Substitutions in a minibinder against Capnocytophaga deoxynucleoside kinase

Target, deoxynucleoside kinase from Capnocytophaga: MEEFVKVVEQILYMENFNTEVTADLKQKFAQLYAAYGANVPEKYRSDVNRMANKYVGVNVNAFSY

Starting binder: SREEARLVRRIVHLYRVDDDYRGALETLAELARVLARTYPAVASVIGRVERAEPTPEGFHRAVSAVAAKLPPEARRRIQALFVEATAETS

The predicted pose of the binder on its target:
């Protein structure tokens, strides 16, 4: 959980400064979201839900295997 | 600068570890004053930072307000300080 919250906060700062969130950080968010996303503290719930839609679902139509 | 990095580390600690959003905002206002020495447009939002609600939402709105007054290269540099400081806390 602590690692997940750090990733969420890092993404927030990148977004606050209008900078591109790195591919590595997006991948780490997706992995930790699968493990901890349902139990995130209320402080982060809205942001985590938004990030899941934006970063986890963003590449579904663009990927080839 | 070293002064910017020190202030950012303090802001992140107050916000993340202490849940002291008032203290984080006060320290963000100090950072904004330092940044205004080089980027005068930042001065226009110092009062807004000082009056922001002491909540997670109020803090992030204040951070965004400061970021909006910085040129792109400064935004990247200061953003990197916040991200690094967050990774270093625990």
């Amino acid at each position: 959980m602590e690692e997940f919250v750090k990733v969420v906060e890092q993404i927030l700062y990148m977004e606050n400064f209008n900078t591109e969130v790195t591919a590595d950080l997006k991948q780490k968010f997706a992995q930790l979201y699968a493990a901890y996303g349902a139990n995130v503290p209320e402080k982060y719930r809205s942001d985590v839900n938004r990030m899941a839609n934006k970063y986890v679902g963003v590449n579904v139509n663009a990927f080839s295997y | 600068s070293r002064e910017e990095a020190r202030l950012v580390r303090r802001i992140v600690h107050l916000y993340r570890v202490d849940d002291d959003y008032r203290g984080a905002l006060e320290t963000l206002a100090e950072l904004a004053r330092v940044l205004a020495r080089t980027y005068p447009a930042v001065a226009s939002v110092i009062g807004r930072v000082e009056r922001a609600e002491p909540t997670p939402e109020g803090f992030h709105r204040a951070v965004s307000a400061v970021a909006a007054k910085l040129p792109p290269e400064a935004r990247r540099r200061i953003q990197a300080l916040f991200v690094e400081a967050t990774a270093e806390t625990s």

All structures and binding changes described here are computational predictions, not experimental observations.

Round 1. The binder gets alanine in place of Gln79, a helix 5 residue lying against the target's Met14, Phe17 and Thr19. This is predicted to strengthen binding and becomes the working design. Ala79 touches only Phe17, while the binder's Arg75 gains a hydrogen bond to that residue's backbone. A small nonpolar group may suit this hydrophobic spot better than a long amide.

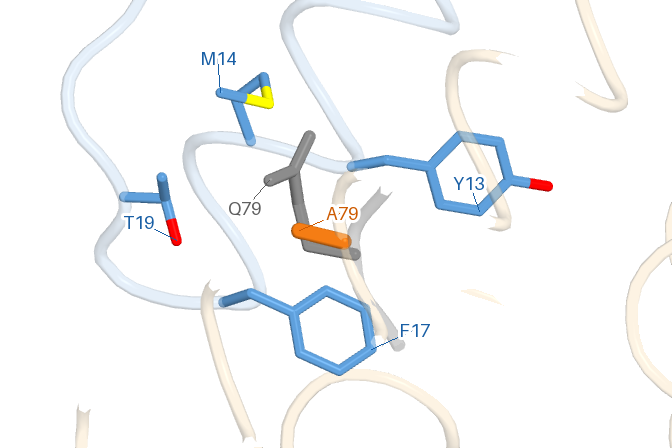
Alanine (orange) in place of Gln79 (gray), with the target's Tyr13, Met14, Phe17 and Thr19 in blue. Each close-up shows one of several predicted models, with close polar atoms joined by dashes; only those that persist from model to model count as bonds in the text.

Round 2. Aspartate goes in place of the binder's Glu57, on helix 4, which has no consistent target contact. Predicted affinity is essentially unchanged, so Glu57 stays. Aspartate makes no lasting contact either, and it keeps the same charge.

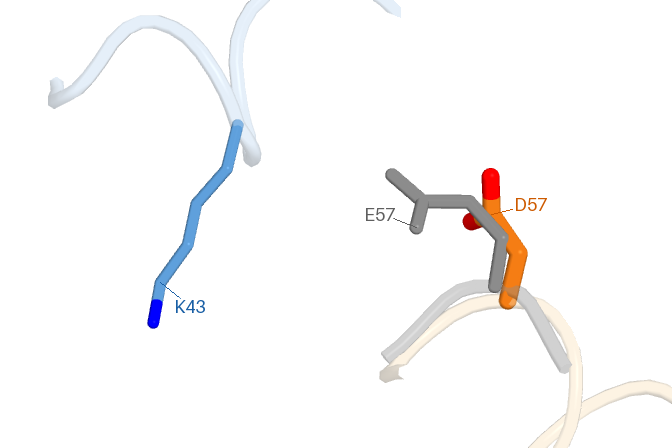
Aspartate in place of Glu57, with the target's Lys43.

Round 3. Also on helix 4, the binder takes glutamine in place of Ser64, which hydrogen-bonds to the target's Asn16. Binding is expected to stay level, and serine is kept. Gln64 preserves the bond and adds packing against Asn16, apparently to little benefit.

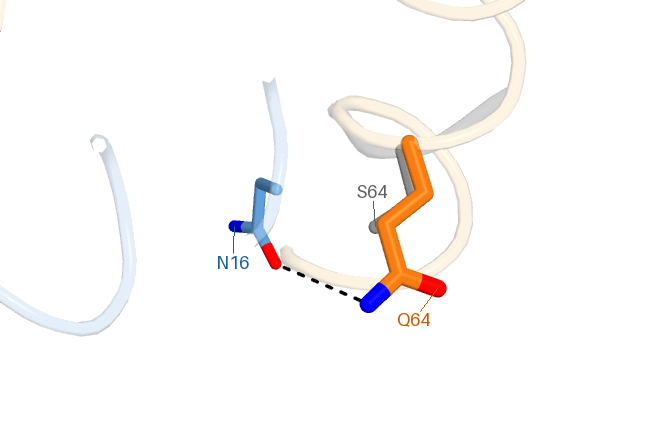
Glutamine in place of Ser64, beside the target's Asn16.

Round 4. Serine is tried in place of the binder's Val83, on helix 5. The valine rests on the target's Gln10 and Met14, and its backbone hydrogen-bonds to Gln10. The substitution is predicted to diminish binding sharply and is dropped. No reliable bound arrangement emerges, but losing hydrophobic cover over Met14 is a plausible cause.

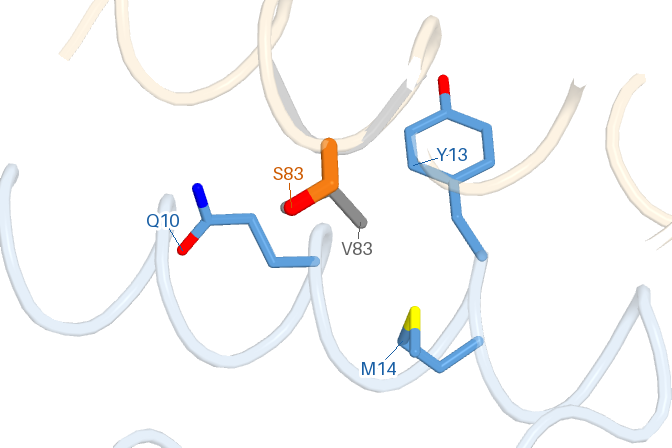
Serine in place of Val83, overlaid on the working design's pose, with the target's Gln10, Tyr13 and Met14.

Round 5. The binder receives histidine in place of Ala67 (helix 4) and valine in place of Arg75 (helix 5). Both old residues contact the target's Phe17, the arginine also bonding to its backbone. The pair is expected to reduce affinity greatly, and neither is kept. The docking is too uncertain to read contacts from. Histidine could crowd Phe17, or valine could be too short to reach it.

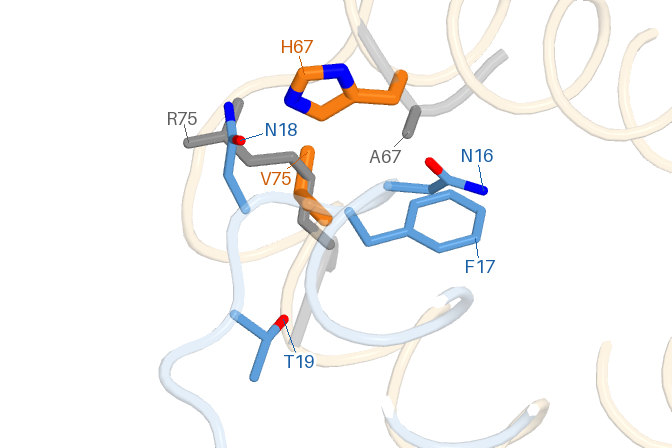
Histidine in place of Ala67 and valine in place of Arg75, near the target's Asn16, Phe17, Asn18 and Thr19.

Round 6. Helix 1 of the binder gets aspartate in place of Tyr15, which only grazes the target's Glu9 and Tyr13. Little change in binding is predicted, so tyrosine remains. Asp15 hydrogen-bonds to Tyr13, and the binder's Val12 now packs there too. However, the new negative charge sits near Glu9, which loses its salt bridge with the binder's Arg16. Gains and losses may cancel.

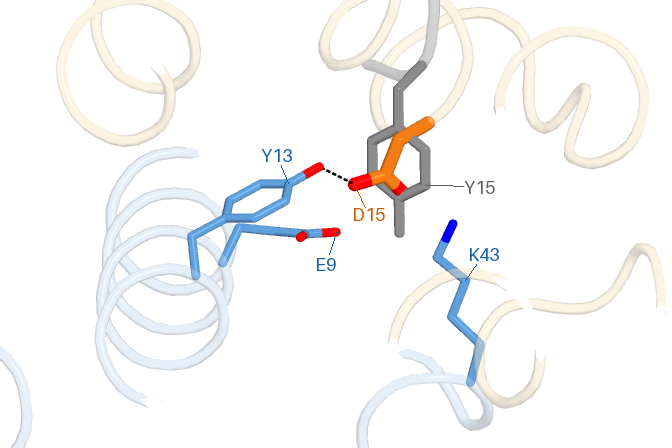
Aspartate in place of Tyr15, with the target's Glu9, Tyr13 and Lys43.

Round 7. This round puts isoleucine in place of Val83, the binder residue resting on the target's Gln10 and Met14. It is predicted to weaken binding, and valine stays. Ile83 keeps the same packing partners and backbone bond, so the contacts don't explain the loss. Taken with the serine result, it suggests a snug hydrophobic site with little spare room.

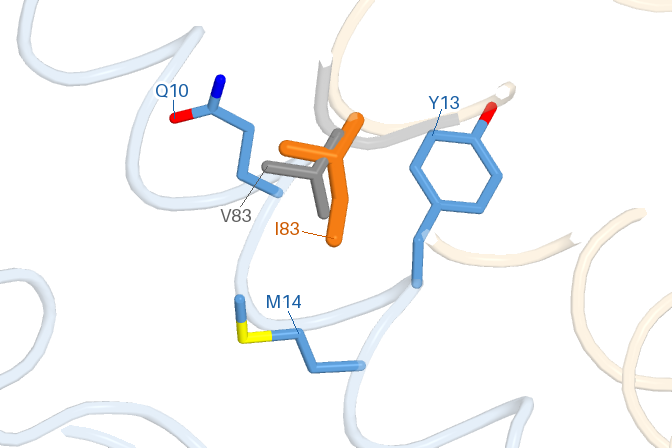
Isoleucine in place of Val83, with the target's Gln10, Tyr13 and Met14.

Round 8. Asparagine goes in place of the binder's Ser64, the hydrogen-bond partner of the target's Asn16. Expected affinity hardly moves, and the working design stands. Asn64 packs against Asn16 and bonds to its backbone. As with glutamine, one neutral polar partner seems about as good as another.

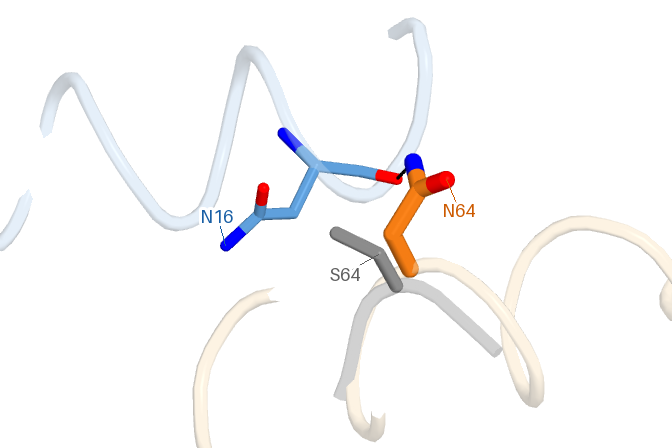
Asparagine in place of Ser64, beside the target's Asn16.

Round 9. The binder takes aspartate in place of Ser64, which bonds to the target's Asn16, and leucine in place of Phe82, which lies on helix 5 against the target's Tyr13 and Phe17. Together they are predicted to weaken binding severely, and both are discarded. Asp64 touches Asn16 without a hydrogen bond, while Leu82 meets both rings with a smaller, nonaromatic surface. Either could be responsible.

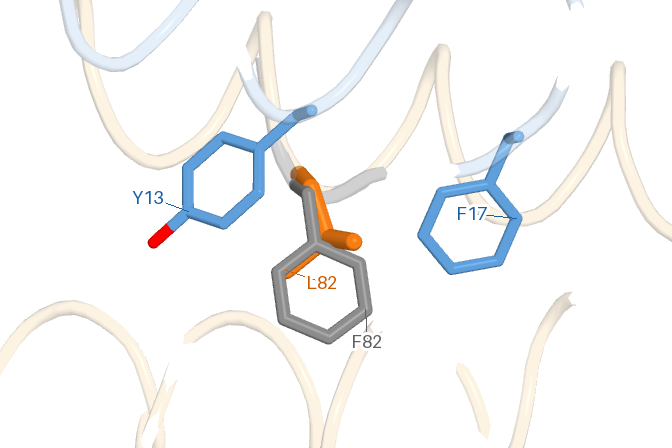
Leucine in place of Phe82, with the target's Tyr13 and Phe17.

Round 10. Lysine in place of the binder's Tyr15 comes with tyrosine in place of its Thr86, on helix 5. Tyr15 brushes the target's Glu9 and Tyr13, and Thr86 sits against its Lys6 and Gln10. A steep drop in affinity is expected, so neither is adopted. The complex has no dependable pose. Since position 15 tolerated aspartate, crowding by Tyr86 is a reasonable suspect, though lysine is not cleared.

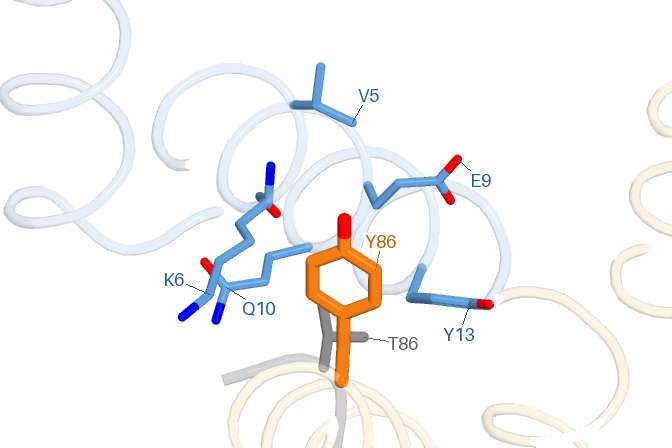
Tyrosine in place of Thr86, near the target's Val5, Lys6, Glu9, Gln10 and Tyr13.

Round 11. The binder gets isoleucine in place of Arg16 (helix 1) and tyrosine in place of Ala67, which touches the target's Phe17. Arg16 forms salt bridges with the target's Glu2 and Glu9 and packs against Glu9 and the like-charged Lys6. The combination is predicted to diminish binding drastically and is set aside. The binder cannot be placed with confidence. As in round 5, a ring at 67 may crowd Phe17, but isoleucine among charged residues could also be costly.

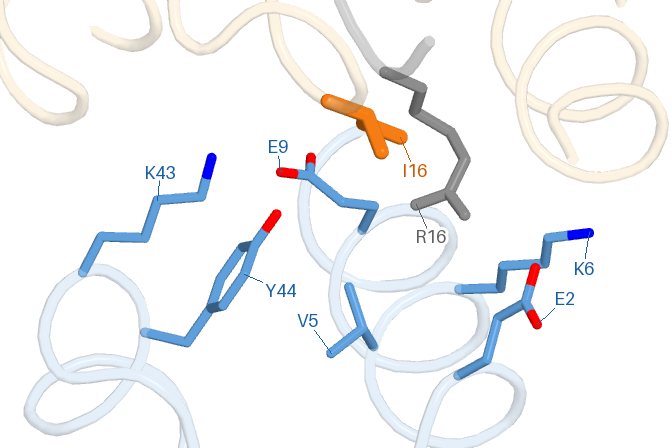
Isoleucine in place of Arg16, near the target's Glu2, Lys6, Glu9 and Lys43.

Round 12. Alanine is tested in place of the binder's Val63, which packs from helix 4 against the target's Asn16 and Phe17. This is expected to reduce affinity, so valine is retained. Ala63 scarcely reaches either residue. The binder's His60 picks up packing on Asn16, but that probably cannot make up for the gap beside Phe17.

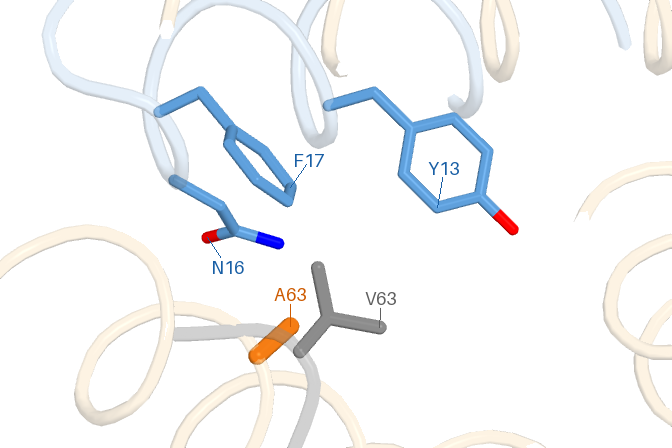
Alanine in place of Val63, with the target's Tyr13, Asn16 and Phe17.

Round 13. In a binder loop, phenylalanine goes in place of Leu70, which just skims the target's Phe17. Predicted binding is much the same, and leucine stays. Phe70 packs against Phe17 and the binder's Pro56 meets the target's Lys43, but the binder's Arg75 loses its hydrogen bond to the Phe17 backbone. It looks like an even trade.

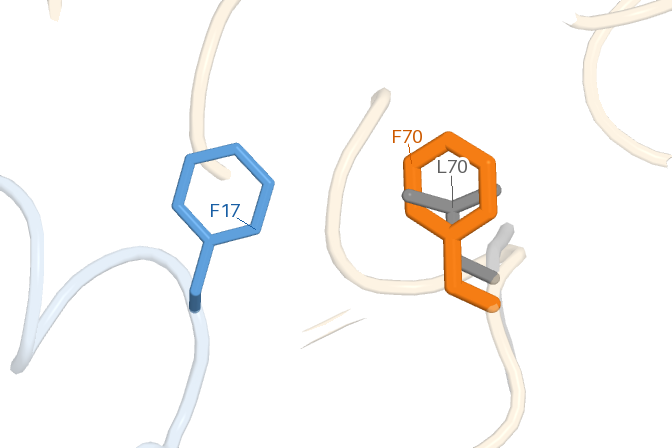
Phenylalanine in place of Leu70, beside the target's Phe17.

Round 14. The binder takes serine in place of Arg16, which forms salt bridges with the target's Glu2 and Glu9 while lying close to its Lys6. The substitution is predicted to boost binding and joins Ala79 in the working design. Ser16 hydrogen-bonds to Glu9. The binder's Val12 now packs on the target's Tyr13, and its Tyr15 gains packing and a backbone hydrogen bond with the target's Lys43. Removing bulk and repulsion near Lys6 may let helix 1 settle better, outweighing the exposed salt bridges.

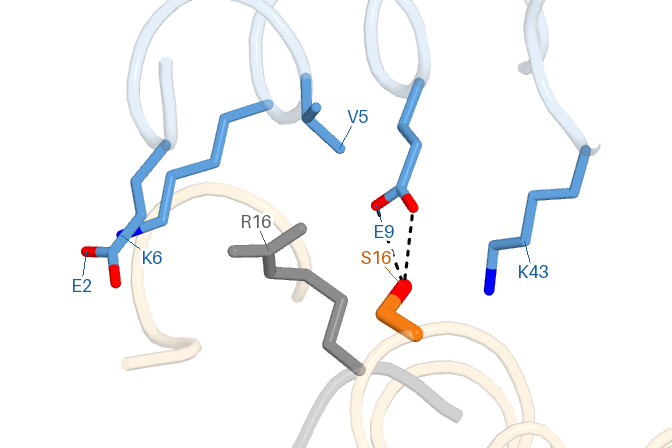
Serine in place of Arg16, with the target's Glu2, Lys6, Glu9 and Lys43.

Round 15. Helix 5 of the binder receives glutamate in place of Ala79, which touches the target's Phe17, and alanine in place of Val83, which covers its Gln10 and Met14. The pair is predicted to weaken binding greatly and is not carried forward. No trustworthy pose results. A charge beside Phe17 and thinner cover over Met14 would both fit earlier rounds, but their effects cannot be separated.

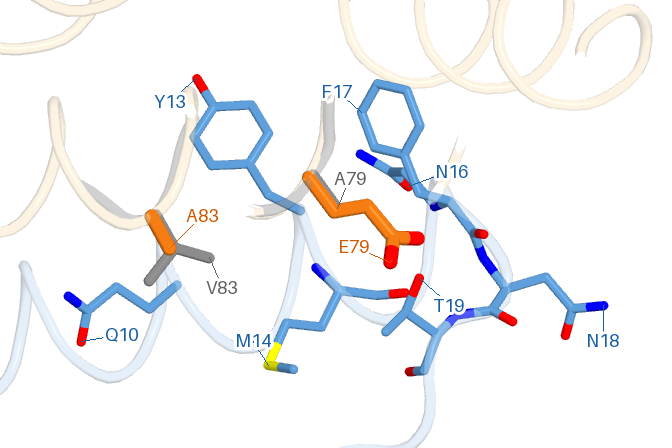
Glutamate in place of Ala79 and alanine in place of Val83, overlaid on the working design's pose, near the target's Gln10, Met14 and Phe17.

Round 16. On the same helix, the binder gets glutamine in place of Arg75, which now only packs on the target's Phe17, and valine in place of Thr86, which contacts its Lys6 and Gln10. These are expected to enhance affinity, and both enter the working design. Gln75 stays against Phe17, joined by the binder's Leu70. Val86 keeps threonine's partners and adds the target's Glu9 and Tyr13. Trading a hydroxyl for a methyl plausibly improves packing, though neither substitution is tested alone.

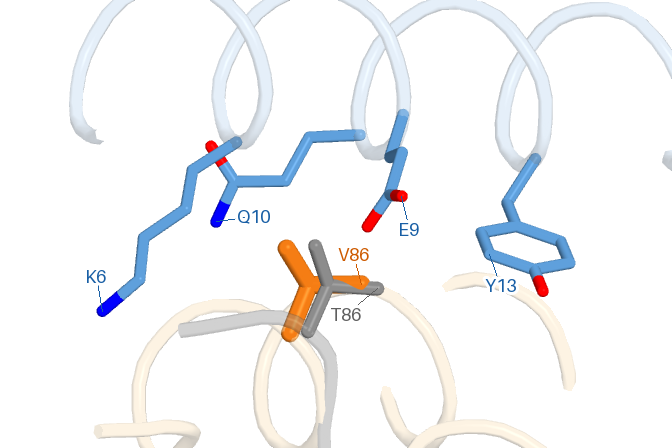
Valine in place of Thr86, with the target's Lys6, Glu9, Gln10 and Tyr13.

Round 17. Arginine goes in place of the binder's Val17, a helix 1 residue with no persistent target contact. No appreciable change in affinity is predicted, so valine stays. Arg17 forms a salt bridge with the target's Glu2, but such a pairing at the rim probably gains little over contact with water.

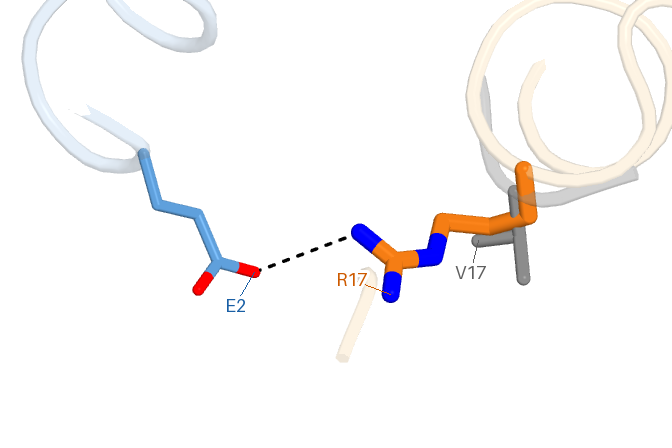
Arginine in place of Val17, beside the target's Glu2.

The best design overall is the one from round 16, carrying Ser16, Gln75, Ala79 and Val86. It has a confidently modelled interface and is predicted to bind far more strongly than the starting binder.

Its sequence: SREEARLVRRIVHLYSVDDDYRGALETLAELARVLARTYPAVASVIGRVERAEPTPEGFHRAVSAVAAKLPPEAQRRIAALFVEAVAETS

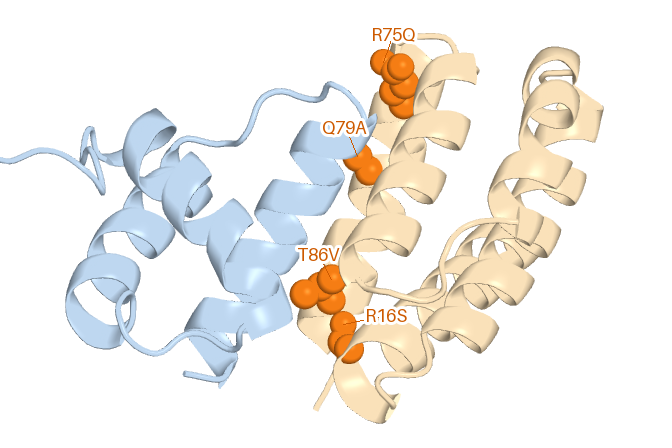
The final complex, with the target pale blue, the binder pale orange and the side chains that differ from the start as orange spheres.

For this target, the predictions favor close-fitting, largely nonpolar cover over its Tyr13, Met14 and Phe17, supplied mainly by binder helices 4 and 5. On the binder, valine is preferred to alanine at 63 and to either serine or isoleucine at 83, while alanine beats glutamine at 79. Val86 and Gln75 are favored as a pair. Ala67 and Phe82 are sensible to keep, although they were only changed alongside other residues. The binder's Phe59, His60 and Ile78 also line this surface but are untested.

Around the edge, the predictions favor neutral polar side chains on the binder: serine at 16 facing the target's Glu9, and serine, asparagine or glutamine at 64 facing its Asn16. Salt bridges to the target's Glu2 bring no evident predicted gain. Avoid thinning the hydrophobic cover or placing a long positive side chain beside the target's Lys6. On the weaker evidence of paired substitutions, also be wary of rings at binder positions 67 and 86 and of acids at 64 and 79.